The target is a bacterial HRDC domain protein.

Target sequence: MLIRIVTLRFSAALDGFDDSPLAEFIKDKSVLSLREHFFIRNETPYLAVVVIFEPVLEMLSPKAGTPRRRDESWRALLGDADMPLFDSLRSWRGERCKKEGIPPYVICNNKELAKITAARPQSLSGLMQIEGFGKAKAEKYGEEILAILKHDDGIPTDR

Starting minibinder sequence: SLSEEERDEIEGRALANQFYTLADELLALMDAGDPADNARKEELIDIANVLQPQIEEKLGKAYFEPQ

The predicted pose of the binder on its target:
């Protein structure tokens, strides 16, 4: 999960906001969510837009001139019921990337998170069986991931 | 001794850490939707508008994904 904040200024000529900078930014990205906050400063309206998105092509290419395409194969791993857990893991990844000062996909990409969500491993050894999630990641992040999985799996629906 | 590139990497990662911390708070306040938080949201937006170009200067535009 990556975040960009785009602040738009009201245009009297358009009687509205010129969203061209936002549209240009998002046109080739996988946008997961948008959040907006309207405010007035010095009698001018502004619209701050928080864009939550995926990397276009995460670690794949040194820009060989090939057209970039979003890799969304991980979506096939998840059903609608999996999305709350997947979102929880993405929130955790967001917090860890802040601590380490690195992009979220360097910690764990969406494909890896989707495999973890679908498999729901309950042990470090189970987590290490996830393709792309090796021993080093399991040693560094494994306990935090398992805690999230246990909370989702252990929540009683009757109380 | 550190190269200019190594200093930019260290400084840029610290700025990115600040930015993601800020963005998480801003998103939480936006999701809560409480008007009492509006001044804080605007403060966070102002800081983000300063941090984002600084991160790009240190780490490059690819940090936020190229067009």
């Amino acid at each position: 999960m990556l975040i960009r904040i785009v602040t738009l200024r009201f245009s009297a000529a358009l009687d509205g906001f010129d969203d061209s900078p936002l549209a240009e930014f998002i046109k080739d990205k996988s946008v997961l969510s948008l959040r907006e906050h309207f405010f007035i400063r010095n009698e001018t309206p502004y619209l701050a837009v928080v864009v939550i998105f995926e990397p276009v092509l995460e670690m794949l290419s040194p820009k060989a001139g090939t057209p970039r395409r979003r890799d969304e194969s991980w979506r096939a791993l998840l059903g609608d019921a999996d999305m709350p857990l997947f979102d929880s893991l993405r929130s955790w990844r967001g917090e860890r990337c802040k601590k380490e000062g690195i992009p979220p996909y360097v910690i764990c990409n969406n494909k890896e998170l989707a495999k973890i969500t679908a498999a729901r491993p309950q042990s470090l050894s189970g987590l290490m069986q996830i393709e792309g999630f090796g021993k080093a990641k399991a040693e560094k992040y494994g306990e935090e991931i398992l805690a999230i999985l246990k909370h989702d799996d252990g929540i009683p629906t009757d109380r | 001794s550190l190269s200019e590139e190594e200093r930019d990497e260290i400084e840029g990662r610290a700025l990115a850490n600040q930015f993601y911390t800020l963005a998480d708070e801003l998103l939480a306040l936006m999701d809560a939707g409480d008007p009492a938080d509006n001044a804080r949201k605007e403060e966070l937006i102002d800081i983000a508008n300063v941090l984002q170009p600084q991160i790009e200067e240190k780490l490059g535009k690819a940090y936020f994904e190229p067009q």

All structures and binding changes described here are a computer model's predictions, not experimental observations.

Q: Binder Leu2, in a loop, has no lasting contact with the target, while Asp24 in helix 1 forms a salt bridge with target Lys98. What do Leu2Met and Asp24Glu do together?

A: Predicted binding is essentially unchanged, so the start remains the best design so far. The binder shifts, and neither new residue holds a steady contact. The Lys98 bridge appears to contribute little.

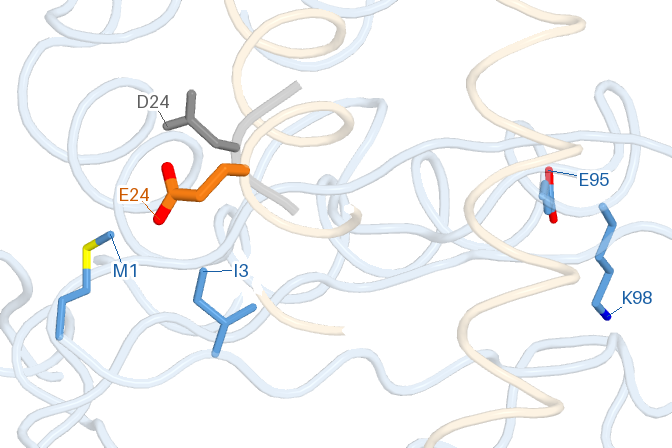
Asp24Glu is shown near target Ile3, Glu95 and Lys98, with the old side chain gray, the new one orange and target residues blue. These views use one predicted model apiece and draw its polar contacts as dashes; the text goes by what most predictions agree on, which may be fewer bonds.

Q: Glu42, in binder helix 2, lies against target Phe39 and pairs with target Arg41. How does Glu42Met fare?

A: It scores about level and is not kept. Methionine still meets Phe39, but the salt bridge goes, and binder Asn38 leaves target His37 as the pose adjusts. Nonpolar contact with the ring may offset the lost charge pair.

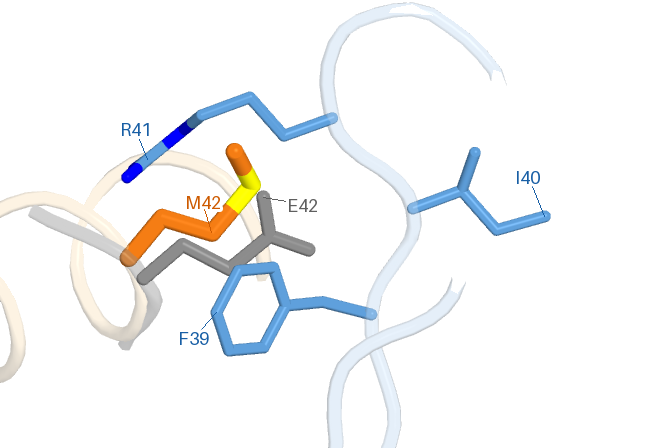
Glu42Met is shown with target Phe39, Ile40 and Arg41, the old binder overlaid on the new pose.

Q: Binder Asn17 in helix 1 grazes target Lys99, Glu100 and Gly101, and binder loop residue Glu65 grazes target Lys29. What follows from Asn17Trp with Glu65Ile?

A: Computed binding stays about the same despite a different pose, and both edits are dropped. Trp17 finds no stable partner, and Ile65 only brushes target Leu2. Hydrophobic side chains generally help when buried, which neither seems to be at this interface.

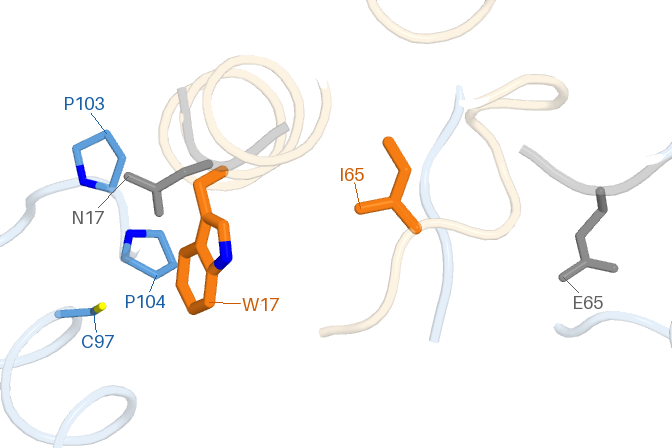
Glu65Ile and Asn17Trp appear in overlay with target Cys97, Pro103 and Pro104.

Q: Asn38 in binder helix 2 rests against target His37. Does Asn38Asp make a difference?

A: The mutant is comparable by the score and is set aside. Aspartate has nearly the shape of asparagine and keeps the His37 contact, so the added charge apparently matters little.

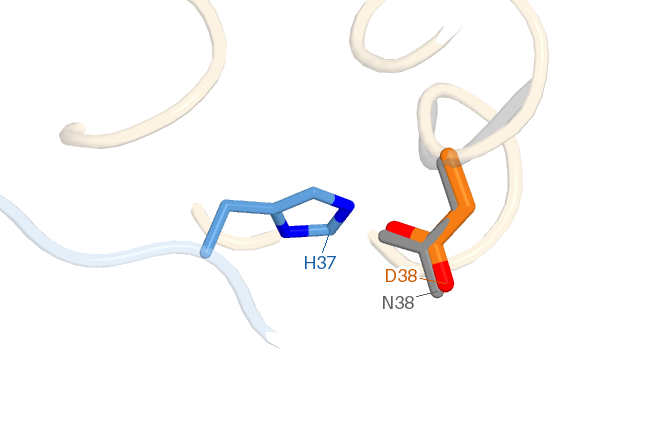
Asn38Asp appears in overlay beside target His37.

Q: Gln52 in binder helix 2 sits against target Ile5 and hydrogen-bonds to its backbone. What is the effect of Gln52Asp?

A: Predicted binding is about unchanged, and Gln52 stays. The shorter aspartate loses the Ile5 contacts and only skims target Arg4. As the binder moves, its Glu56 loses a salt bridge to Arg4 and its Phe64 also leaves that residue. The contacts do not explain why these losses are tolerated.

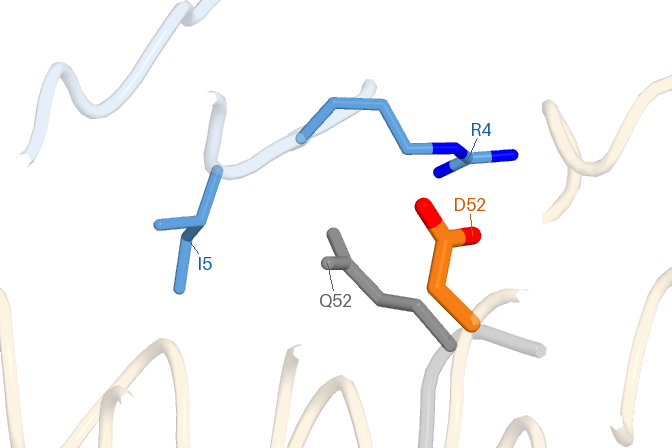
Gln52Asp is shown with target Arg4 and Ile5.

Q: Thr21 in binder helix 1 has no regular partner on the target. What happens with Thr21Ser?

A: The mutant scores alongside the best design so far and is not adopted. In a shifted pose, Ser21 lightly touches target Gly101, and binder Arg13 nears the similarly charged target Lys137. Threonine's methyl group seems dispensable here.

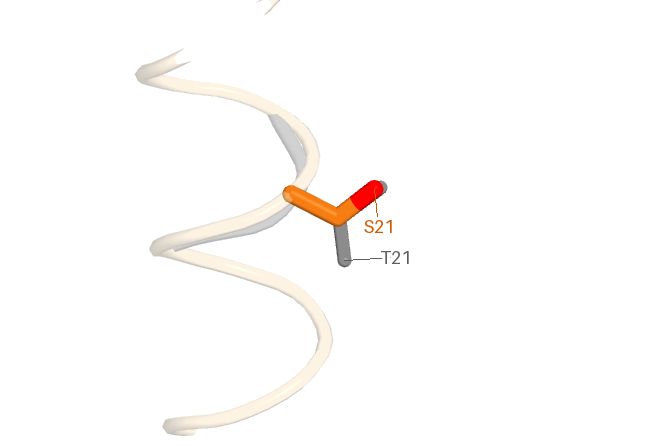
Thr21Ser appears in overlay, with no target residue near enough to draw.

Q: Binder Leu26 in helix 1 contacts target Val50, and binder Glu56 in helix 2 forms a salt bridge with target Arg4. How does Leu26Thr with Glu56Gln compare?

A: Computed binding goes down, and the pair is discarded. The binder resettles with Thr26 scarcely reaching Val50 and Gln56 scarcely reaching Arg4. Poorer hydrophobic contact, the missing charge or both could be responsible, since neither edit is tested alone.

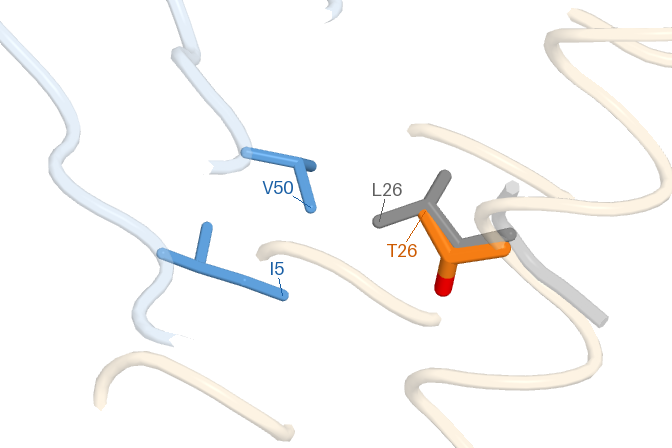
Leu26Thr is shown with target Ile5 and Val50.

Q: Tyr20 in binder helix 1 lies against target Ile3 and Lys98, while binder Glu65 just reaches target Lys29. What comes of Tyr20Met plus Glu65Lys?

A: There is no clear change by the score, and neither edit is retained. Met20 keeps only Ile3, Lys65 settles against Lys29, and a shift takes binder Asn38 off target His37. Methionine may be an adequate nonpolar cover for Ile3.

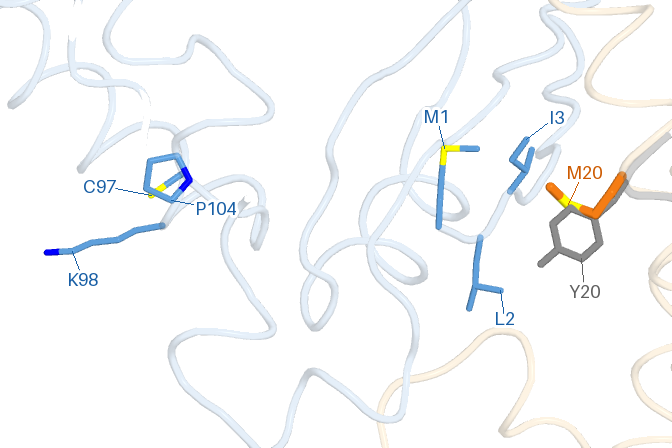
Tyr20Met is shown with target residues including Leu2, Ile3 and Lys98.

Q: Asp31 in binder helix 1 pairs with target Arg35, and binder Glu42 meets target Phe39 and Arg41. What do Asp31Glu and Glu42Phe do?

A: The mutant is inferior by the score and is dropped. Both residues lose their salt bridges, though Phe42 still contacts Phe39. In the altered pose, binder Glu65 gains target Lys29 and binder Asn38 loses target His37. Since Glu42Met gives up the Arg41 bridge without penalty, the likelier causes are the lost Arg35 bridge or the rigid bulk of phenylalanine.

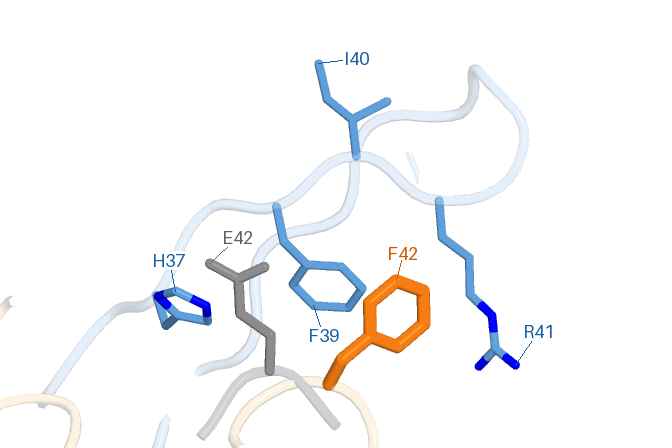
Glu42Phe is shown with target His37, Phe39 and Arg41.

Q: Binder loop residue Pro66 makes glancing contact with target Asp28, Lys29 and Val56. How does Pro66Lys fare?

A: Computed binding holds about steady, and proline stays. The binder shifts and Lys66 has no consistent partner, suggesting that those glancing contacts are worth little.

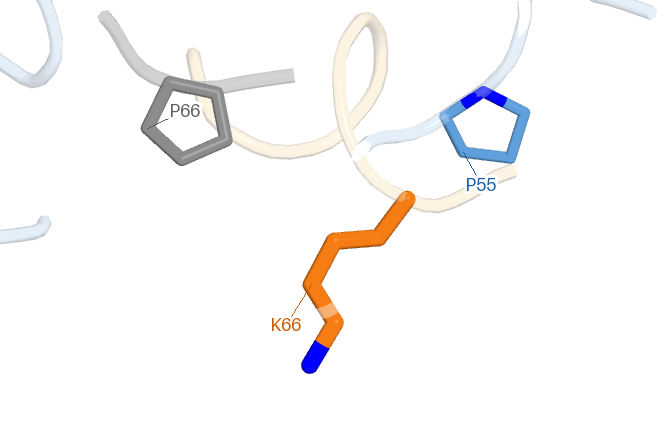
Pro66Lys appears in overlay near target Pro55.

Q: Phe19 in binder helix 1 covers Ile3 and Ile5 on a target strand. What is the result of Phe19Gln?

A: Predicted binding is much the same, so the edit is not carried forward. Gln19 hydrogen-bonds to the backbone of Ile3. Binder Gln52 gains contact with target Arg4, while binder Asn38 and Ile45 leave target His37. An exposed strand backbone offers polar partners, and the new bond may compensate for the lost hydrophobic cover.

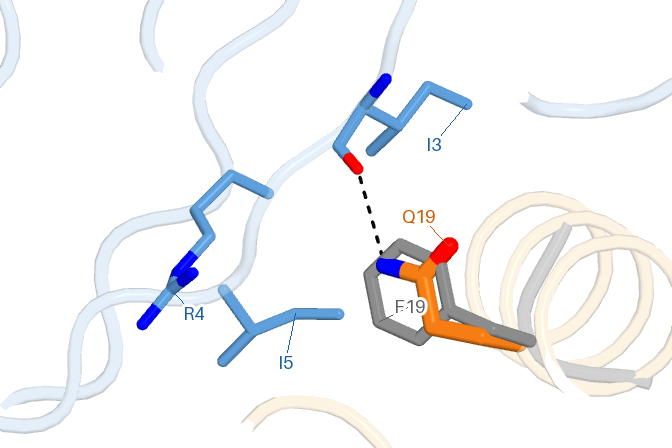
Phe19Gln appears in overlay with target Ile3, Arg4 and Ile5.

Q: With binder Phe19 on target Ile3 and Ile5, and binder Glu56 paired with target Arg4, what do Phe19Arg and Glu56Asp bring?

A: This mutant scores below the best design so far and is discarded. Arg19 puts positive charge near Arg4, and Asp56 holds no contact. The binder moves: its Gln52 trades the Ile5 backbone bond for one to Arg4, its Leu26 gains Ile5, and its Asn38 and Ile45 lose target His37. Other mutants tolerate losing either the Phe19 ring or the Glu56 bridge, so repulsion or the combined losses may be to blame.

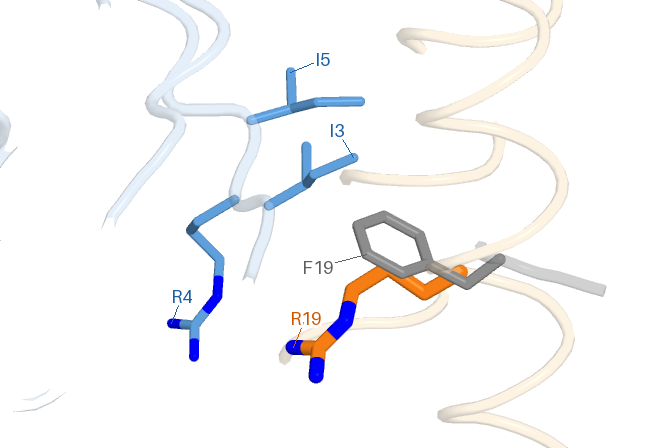
Phe19Arg is shown with target Ile3, Arg4 and Ile5.

Q: Binder Asp24 bridges to target Lys98. What does Asp24Glu do by itself?

A: It is about equal by the score and is not kept. The pose moves, and the longer side chain has no steady partner. This supports the inference that the Lys98 bridge is optional.

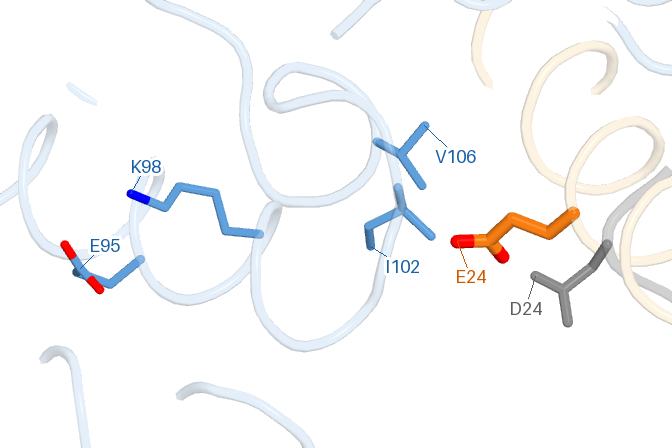
Asp24Glu is shown with target Glu95, Lys98, Ile102 and Val106.

Q: Met30 in binder helix 1 spans target Arg35, Glu36, His37 and Val50, and binder Asn38 also touches His37. How does Met30Leu with Asn38Phe compare?

A: Computed binding hardly moves, and both edits are left behind. Leu30 keeps only Arg35 and His37, while Phe38 reaches target His37 and Phe39. The repositioned binder adds contacts from its Tyr20 to target Gly101, its Ala62 backbone to target Tyr105 and its Phe64 to target Phe25. Gains and losses may cancel.

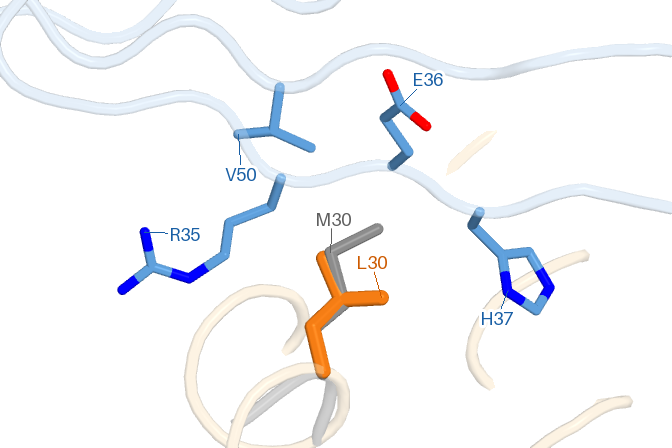
Met30Leu appears in overlay with target Arg35, Glu36, His37 and Val50.

Q: Lys61, in the binder loop after helix 2, has no persistent contact with the target. What happens with Lys61Tyr?

A: Predicted binding is improved, and this mutant becomes the best design so far. Tyr61 has no steady contact either, but the binder shifts, bringing its Tyr63 onto target Met59 and its Pro66 onto target Leu2. Binder Leu27 leaves target Arg35, and binder Glu42 loses its bridge to target Arg41. The benefit seems indirect, perhaps from reshaping the loop or removing positive charge near an arginine-rich stretch of the target.

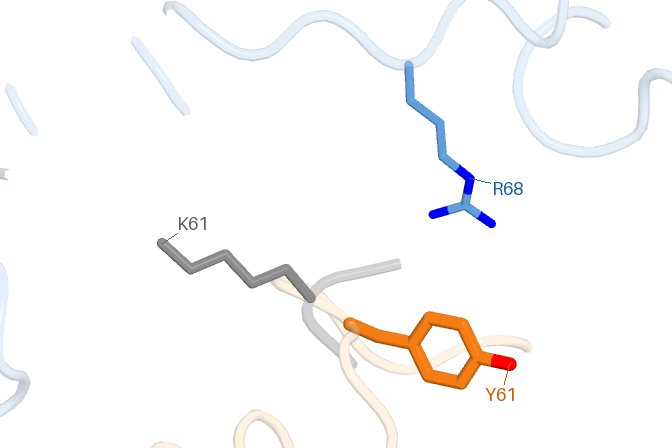
Lys61Tyr appears in overlay near target Arg68.

Q: In the binder carrying Tyr61, Glu57 in helix 2 has no stable target partner, and loop residue Tyr63 lies against target Phe53 and Met59. What do Glu57Phe and Tyr63Glu do?

A: Computed binding goes up, and both edits join Lys61Tyr in the best design so far. Phe57 rests on target Arg93 and Tyr105. Glu63 keeps Phe53 and Met59 and adds salt bridges to target Lys29 and Arg68. As the pose adjusts, binder Tyr61 meets Arg68 and binder Leu27 regains target Arg35, while binder Ile45, Phe64 and Pro66 leave target Phe39, Arg4 and Leu2, respectively.

An aromatic ring suits the flat faces of arginine and tyrosine, and glutamate can lay its carbon chain on nonpolar neighbours while its tip pairs with positive charges. Either edit could explain the gain, and neither is isolated.

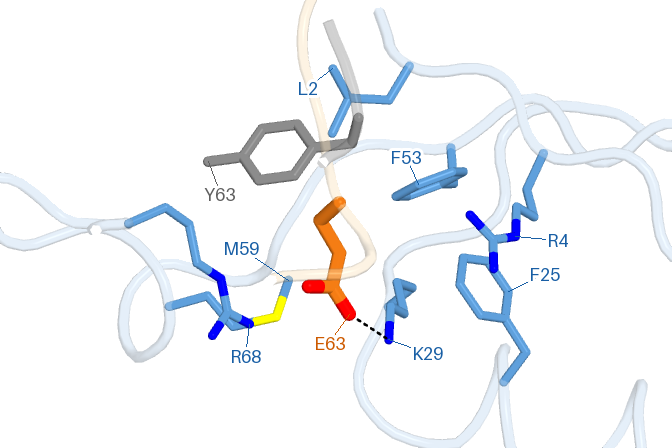
Tyr63Glu is shown with target residues including Lys29, Phe53, Met59 and Arg68.

Q: Leu59 in binder helix 2 brushes the target loop at Arg69, Arg70 and Asp71. What is the effect of Leu59Trp?

A: Predicted binding is greatly reduced, and leucine stays. Trp59 only skims target Pro67 and Arg68. In the displaced binder, Phe57 loses target Tyr105 and Glu63 loses target Lys29, salt bridge included, although binder Leu27, Ile45 and Pro53 gain target Ile3, Phe39 and Pro104, respectively. The large ring probably fits poorly beside the loop and pushes its neighbours away from more useful partners.

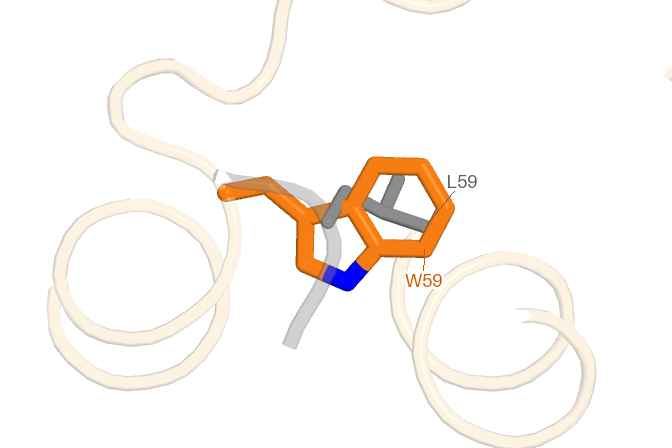
Leu59Trp appears in overlay, with no target residue close enough to draw.

The overall best design carries Glu57Phe, Lys61Tyr and Tyr63Glu. It scores far above the start, and its interface is predicted with confidence.

Final sequence: SLSEEERDEIEGRALANQFYTLADELLALMDAGDPADNARKEELIDIANVLQPQIEFKLGYAEFEPQ

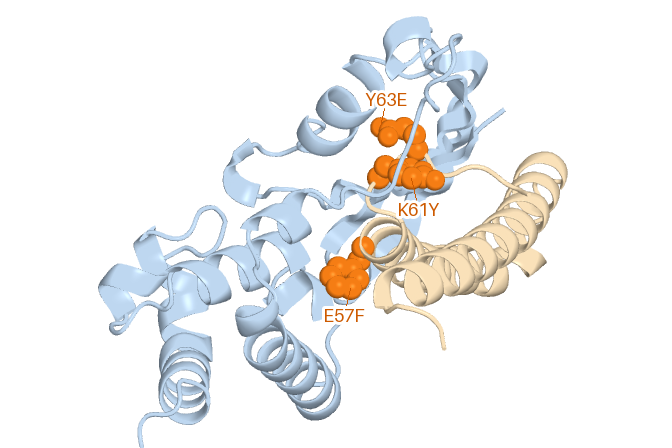
The final complex is shown with the target pale blue, the binder pale orange and the side chains from Glu57Phe, Lys61Tyr and Tyr63Glu as orange spheres.

For this target, the predictions favor a largely nonpolar face against its strands. Binder Phe19, Tyr20, Ala23, Leu27, Met30, Ile45 and Ala48 cover the patch around target Ile3, Ile5, His37 and Val50, while polar binder Asn49 and Gln52 hydrogen-bond to target Thr7 and the Ile5 backbone. There is some latitude, as binder Gln19 and Asp52 are each tolerated.

Around that face, the favored design sets acids opposite target arginines: binder Asp31 with Arg35, Asp46 with Arg41 and Glu56 with Arg4, joined in the final model by Glu4 with Arg90, Glu5 with Arg75 and Glu9 with Arg70. The predicted gains come from the end of binder helix 2 and the following loop, with tyrosine at 61 and then an aromatic ring at 57 together with glutamate at 63.

The predictions most clearly disfavor tryptophan at binder position 59. On the weaker evidence of paired edits, they also argue against a positive charge at binder position 19, a small polar residue at 26, phenylalanine at 42, and changes that pull the acids at 31 and 56 away from their target arginines.